Designing a minibinder for the quinol monooxygenase YgiN

The target is the quinol monooxygenase YgiN from Bacteroidota.

Target sequence: MPINLTVVFKSKPEHIEDVRAMLLNLVEKSREEKACLQYDLHHGTKNPEIFIFHEIWESQEGLDLHDQQPYIKKLVAEIPALIQEPAAIYHTELLNL

Starting binder sequence: DEETETEKVKRLAREGVEALENGESVEEVERILSSLDPEEGEYYVWKVVWAVENGLDALALFF

Folding the sequences together gives this model.
């Protein structure tokens, strides 16, 4: 079964532009992965520190391989200095038919 | 029998959560997670501490 994720990053106010650029690069790279079915980034309109991903992965195996990518490891190493709290990850399912 | 990198992170994160719940220090969490690459380990220590402080299951924070 596909894996549906909603991921929330809360940028430090002074780093909004850096986080935006970093996360857009992540969209580009993630969409190249075969297992990636959806990878959309939303920026908070009333809360400019908020960035939200809506992701669909083909399988848990595909998501695990994504988590091991060099560009993900680089993100994990660099992003803590730019955000107020660790990224929140929600596993979800679509309720509407 | 090879544990994947993701399985290792989950196992160590759970151990870190249990340590904090048993009243151990953040230093003990750092020790538990010390086998991870230093920069990744620092982030995961932060996630573990933050999850316990906010009552969240640390495993839910690693996907």
């Amino acid at each position: 079964m596909p894996i549906n994720l909603t991921v929330v990053f809360k940028s430090k106010p002074e780093h909004i532009e850096d986080v935006r650029a970093m996360l857009l690069n992540l969209v580009e790279k993630s969409r190249e992965e075969k297992a990636c079915l959806q990878y959309d980034l939303h920026h908070g309109t009333k809360n400019p520190e908020i960035f939200i991903f809506h992701e669909i992965w083909e399988s848990q195996e595909g998501l695990d391989l994504h988590d091991q990518q060099p560009y993900i490891k680089k993100l994990v190493a660099e992003i803590p200095a730019l955000i107020q709290e660790p990224a929140a990850i929600y596993h979800t399912e679509l309720l509407n038919l | 029998d090879e544990e994947t990198e993701t399985e290792k992170v989950k196992r160590l994160a759970r151990e870190g959560v249990e340590a904090l719940e048993n009243g151990e220090s953040v230093e003990e969490v750092e020790r538990i997670l010390s086998s991870l690459d230093p920069e990744e380990g620092e982030y995961y220590v932060w996630k573990v501490v933050w999850a316990v402080e906010n009552g969240l299951d640390a495993l839910a924070l690693f996907f």

All structures and binding outcomes here are computer predictions, not measurements.

1. Which way does predicted affinity move with the binder replacements E39->H and Y43->F? Sharply downward. In the parent, the best design so far, E39 rests against target A77, while Y43 lies on target V76, P80 and P86 and hydrogen bonds to the A87 backbone. The mutant has no reliable bound pose. Losing the tyrosine hydroxyl is a plausible cause, though either replacement could be responsible.

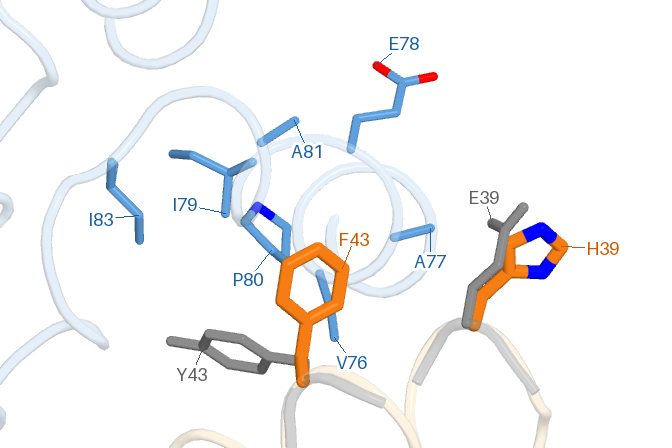
Y43->F and E39->H overlaid on the parent's pose near target V76, A77 and P80, with old side chains gray, new ones orange and target residues blue. These views use one predicted model apiece and draw its polar contacts as dashes; the text follows the consensus of the predictions, so the two can differ.

2. Does the L59->E mutant show enhanced predicted affinity over the parent? No, comparable. Neither leucine nor glutamate keeps a contact with the target from this loop position, which may explain why the added charge is tolerated. The parent is retained.

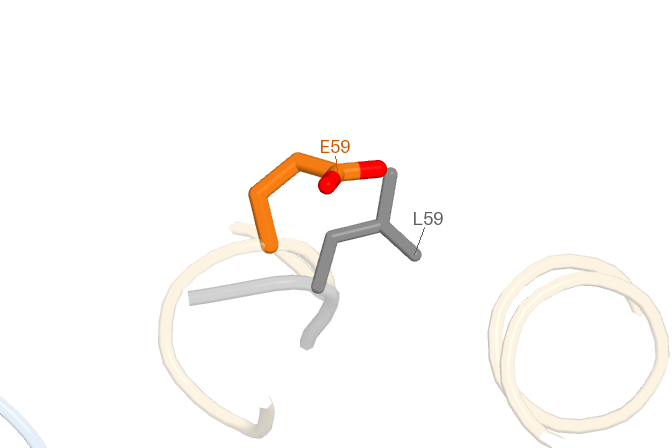
L59->E, with no target residue near enough to draw.

3. Do W46->R and L61->W improve modelled binding? No, they bring a large regression. The parent's W46, in helix 3, spreads across target P80 and I83 through P86, while its loop residue L61 grazes target A87 and I89. The mutant cannot be placed with confidence. Flexible, charged arginine is probably a poor substitute for a broad ring, but this pair alone cannot apportion blame.

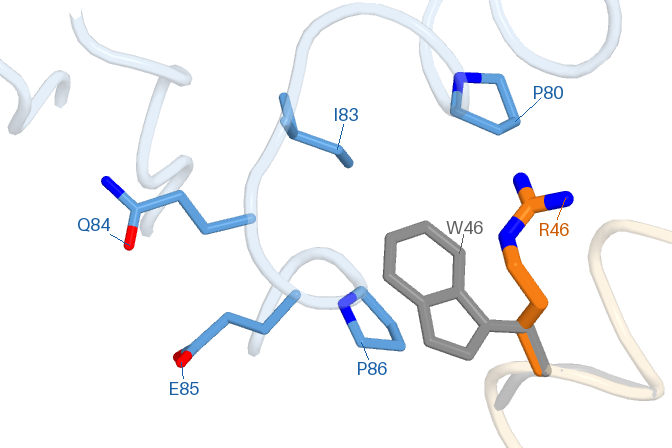
W46->R overlaid on the parent's pose beside target P80 and I83 through P86.

4. Is the predicted effect of W46->Y with W50->M enhancing, neutral or detrimental? Detrimental. Both of the parent's tryptophans press on target E85 and P86, and the mutant finds no convincing pose. Aromatic faces pack well on proline, so shrinking one ring system and removing the other may cover this patch less well.

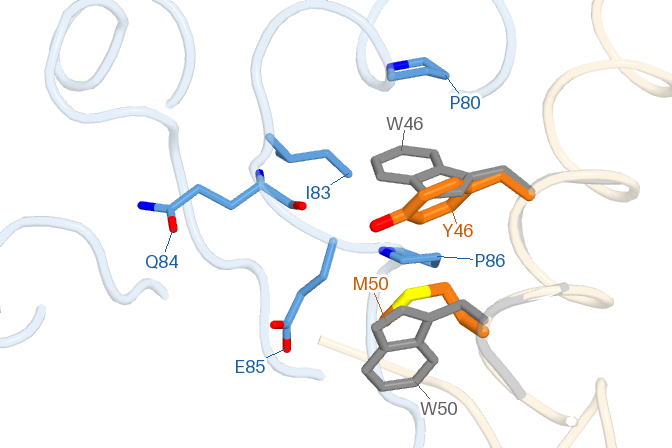
W46->Y and W50->M overlaid on the parent's pose near target P80, E85 and P86.

5. Is Y43->L expected to make the binder less effective? Yes, less effective, and its placement becomes uncertain. Leucine is hydrophobic enough for target V76, P80 and P86, but it is shorter than tyrosine and its side chain cannot hydrogen bond to target A87. Hydrophobicity alone appears insufficient here.

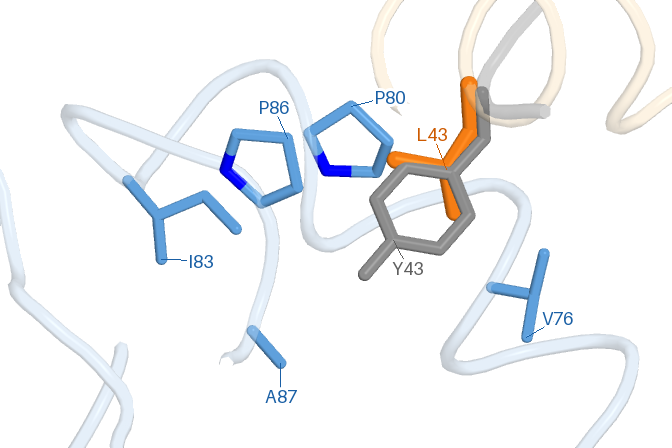
Y43->L overlaid on the parent's pose among target V76, P80, P86 and A87.

6. Where does computed affinity go with Y43->F and F63->Y? Steeply downward, with no dependable pose. Binder position 43 loses the hydroxyl that bonds to target A87, while the terminal F63, which brushes target D67, I89 and H91, gains one. Every mutant lacking Y43 has fared worse, which suggests that its bond matters, although F63->Y may contribute.

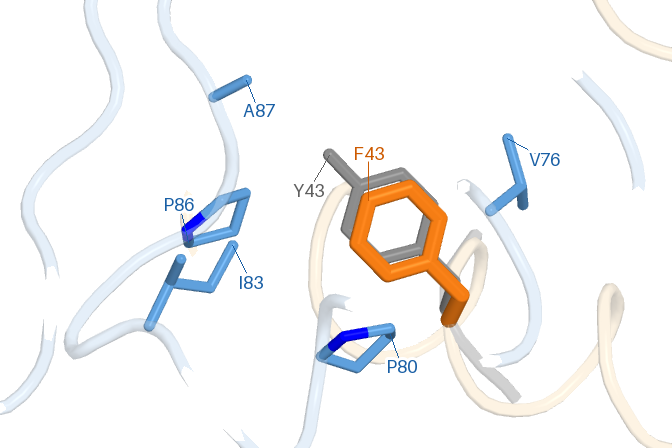
Y43->F overlaid on the parent's pose near target V76, P80 and A87.

7. Does L61->H enhance predicted affinity over the parent? No, it is greatly diminished. L61 only skims target A87 and I89, yet histidine leaves the complex poorly defined. Such light contacts do not explain the size of the loss; perhaps leucine helps shape the binder's tail.

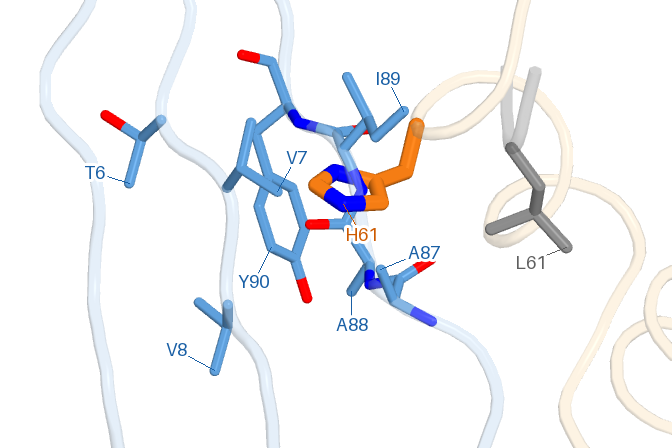
L61->H overlaid on the parent's pose near target V7, A87 and I89.

8. Is L61->W alone an improvement in modelled binding? No, a regression. Leucine's light touch on target A87 and I89 gives way to an uncertain pose, possibly because tryptophan is too bulky. The loss is smaller than in mutant 3, implying that W46->R does additional harm there.

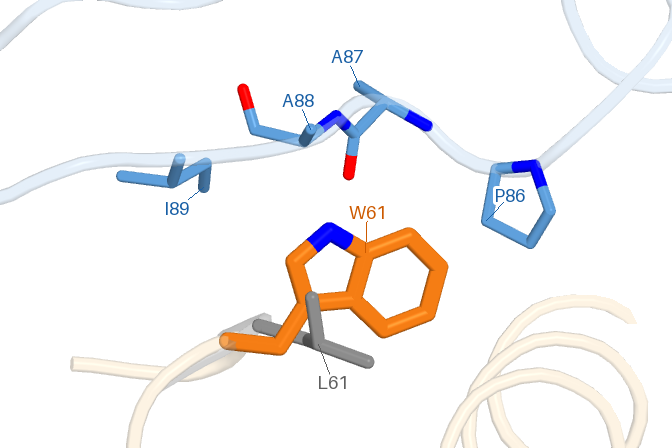
L61->W overlaid on the parent's pose beside target P86 through I89.

9. How should W50->Y with L56->Q be classed for predicted affinity? Neutral. Y50 preserves the packing on target E85 and P86 and adds a hydrogen bond to E85, while binder loop position 56 has no lasting target contact before or after. Binder E40 also gains packing on target K73. The added contacts bring no net benefit, and neither replacement is kept.

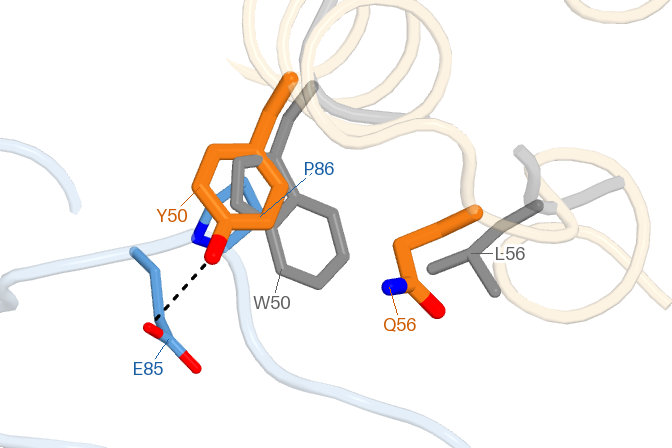
W50->Y and L56->Q, with target E85 and P86.

10. Do W46->F and F63->N render the binder less effective in the prediction? Yes, much less effective, and no trustworthy pose emerges. Phenylalanine offers less surface than tryptophan to target P80 and I83 through P86. Asparagine, meanwhile, replaces the ring near target I89 with a small polar group. Either could account for the loss.

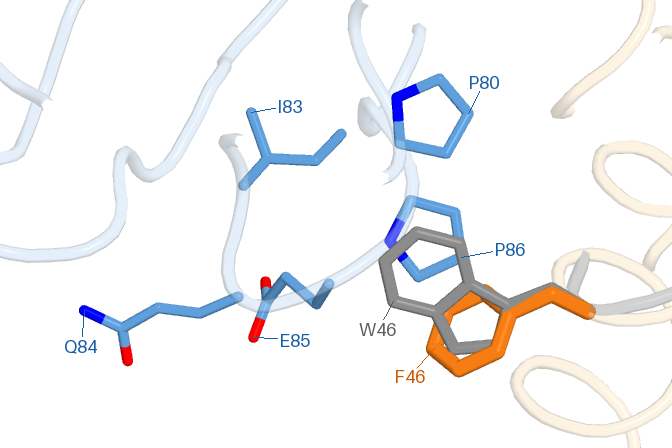
W46->F overlaid on the parent's pose against target P80 and I83 through P86.

11. In which direction does W50->F move predicted affinity? Downward. W50 sits on target E85 and P86, whereas the mutant has no clear placement. Tryptophan and tyrosine both pair a ring with a hydrogen bond donor, so a purely nonpolar ring may be less suitable beside the glutamate.

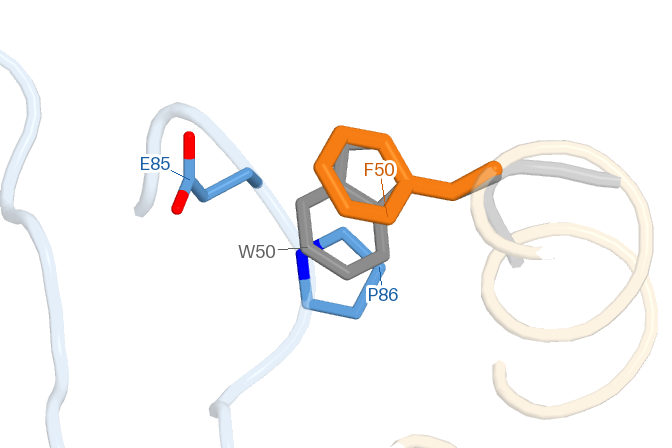
W50->F overlaid on the parent's pose next to target E85 and P86.

12. Does the mutant with L61->F and F63->Q show enhanced computed affinity? No, it is severely diminished. The parent's two tail residues lightly touch the target around I89, and the mutant lacks a credible pose. Enlarging one and making the other polar may disturb the tail, though their effects cannot be separated.

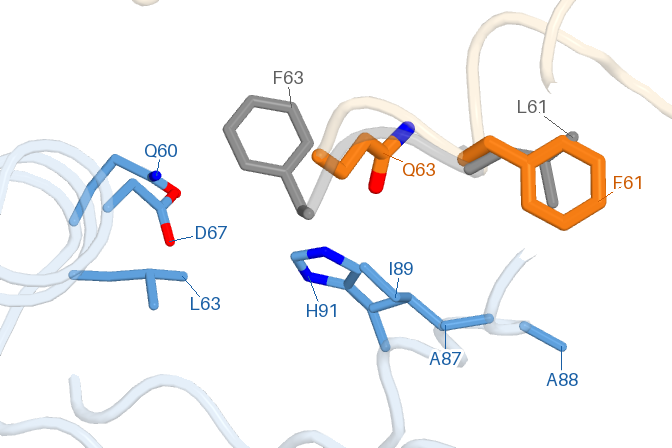
F63->Q and L61->F overlaid on the parent's pose near target D67, A87, I89 and H91.

13. Does F63->N alone improve predicted binding? No, it is a major regression, with the pose again in doubt. F63's faint contacts with target D67, I89 and H91 hardly account for this, but its size or hydrophobicity seems important. This replacement could explain mutant 10 by itself, leaving the effect of W46->F unknown.

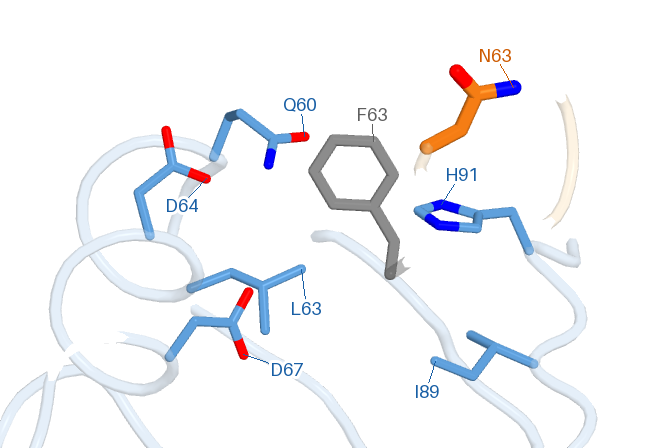
F63->N overlaid on the parent's pose near target D67, I89 and H91.

14. Are V9->I and W50->Y together enhancing, neutral or detrimental to modelled affinity? Enhancing, and this mutant becomes the parent. Y50 again keeps the packing on target E85 and P86 and donates a hydrogen bond to E85. Binder position 9, in helix 1, has no persistent target contact as either residue. Since mutant 9 is neutral, isoleucine may help the binder's own packing, or L56->Q may have masked a benefit of tyrosine.

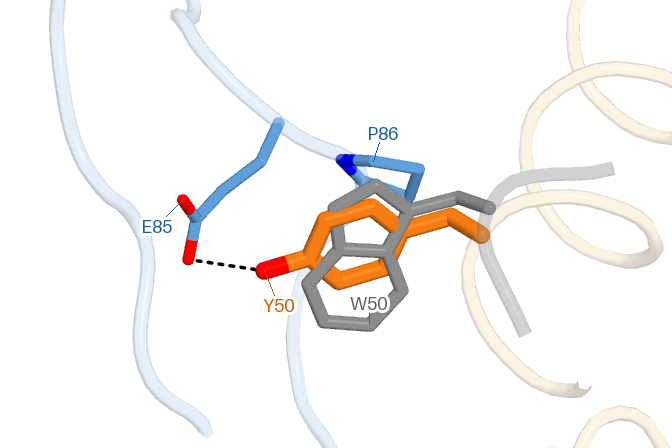
W50->Y beside target E85 and P86.

15. Are T6->V and K47->V expected to make the new parent less effective? Yes, far less effective. Its T6 grazes target D64, D67 and Q68, and its K47 leans on target P86; the mutant has no reliable placement. Valine removes a hydroxyl beside a polar patch in one case and shortens a long side chain in the other, and either might hurt.

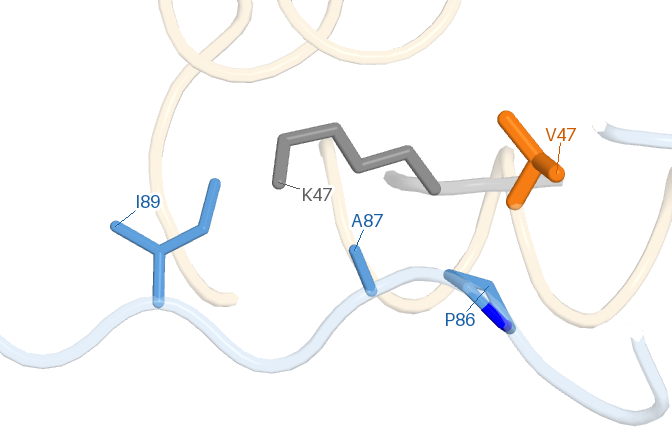
K47->V near target P86, A87 and I89.

16. Which way does predicted affinity shift with Y50->H and A60->G? Downward. H50 still lies on target E85 and P86 but loses the hydrogen bond. A60 sits against target I89, whereas glycine, lacking the methyl group, only brushes I89 and H91. Both losses may contribute.

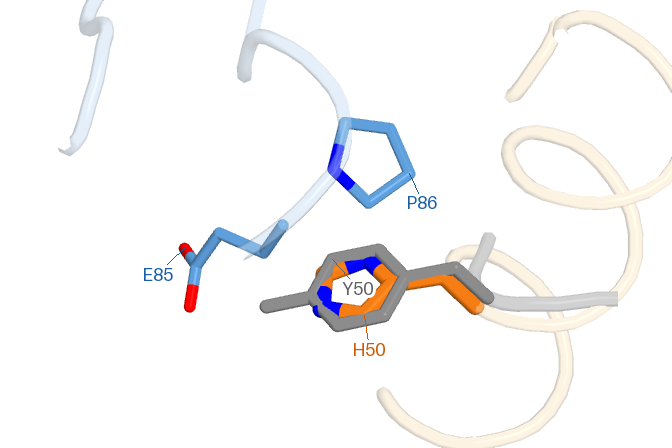
Y50->H beside target E85 and P86.

17. Does F62->S show enhanced predicted affinity over the parent? Yes, greatly enhanced, and it is carried forward. F62 rests on target A87, whereas serine meets target L63 and hydrogen bonds to D67. Binder Y43 also gains packing on target I79, and binder F63 on target I89. A small hydroxyl side chain suits the aspartate and may let the tail settle closer.

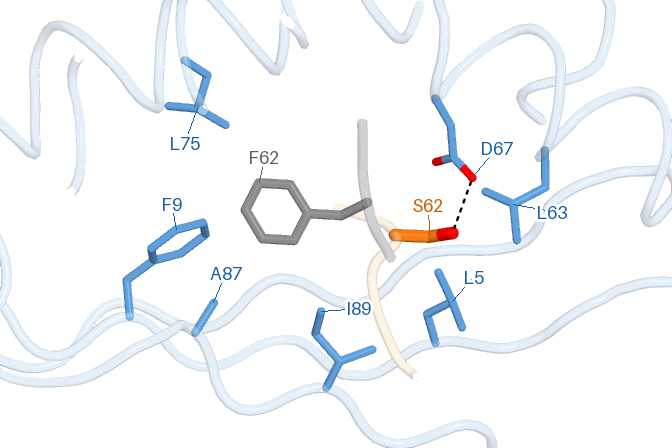
F62->S among target L63, D67, A87 and I89.

18. Do E39->D and G41->A represent an improvement in computed binding? Yes, an improvement, and both are kept. E39 grazes target A77, D39 grazes both V76 and A77, and binder position 41 holds no target contact either way. Elsewhere, binder E42 gains packing on target P80, and binder F63 moves from target I89 to I72. Aspartate may cap helix 3 and alanine may stiffen it, but neither is tested alone.

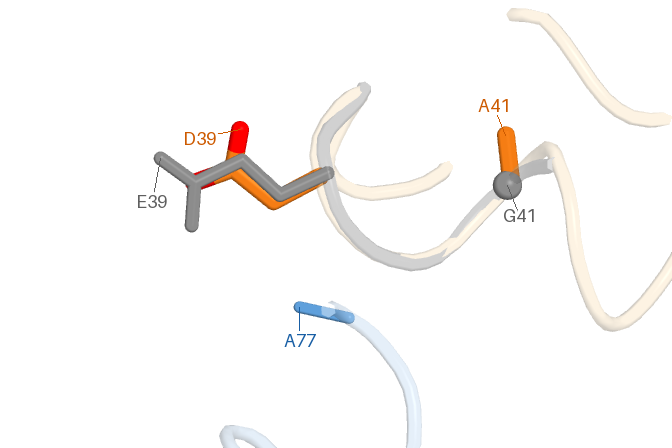
E39->D and G41->A, with target A77.

The best design overall is mutant 18, which carries V9->I, E39->D, G41->A, W50->Y and F62->S. It has a confidently modelled interface and is predicted to bind far better than the starting design.

Final binder sequence: DEETETEKIKRLAREGVEALENGESVEEVERILSSLDPDEAEYYVWKVVYAVENGLDALALSF

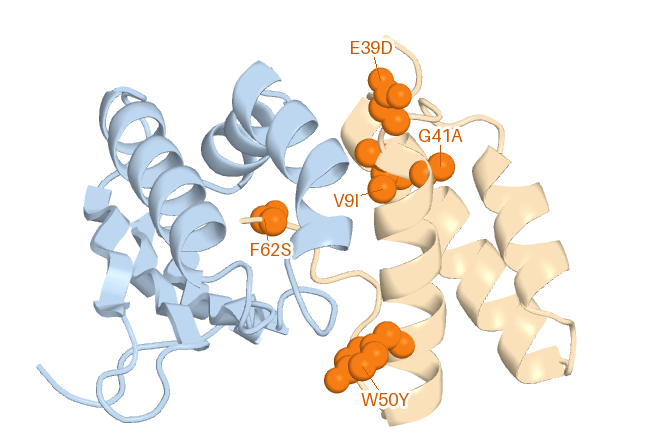
The final complex, with the target pale blue, the binder pale orange and side chains that differ from the start as orange spheres.

The predictions favor an aromatic face on binder helix 3, laid across the target from V76 to A87. Y43 combines hydrophobic packing with a hydrogen bond to the target's A87 backbone, and W46 covers target P80 and I83 through P86. K47 supplies a long side chain that rests on target P86 and also bonds to A87. Position 50 accepts tyrosine or tryptophan, although tyrosine's bond to target E85 is absent from the final model. On helix 1, binder E5 forms a salt bridge with target K73, and binder T6 hydrogen bonds to target Q68.

In the binder's tail, the predictions favor alanine at 60 against target I89, leucine at 61, and a small polar serine at 62 beside target D67. They also favor phenylalanine at 63, which ends up among target F9, I72, L75, V76 and A87, its backbone hydrogen bonded to target Y39. They argue against leucine at 43, phenylalanine at 50, histidine or tryptophan at 61 and asparagine at 63, and less directly against phenylalanine at 43 and arginine at 46.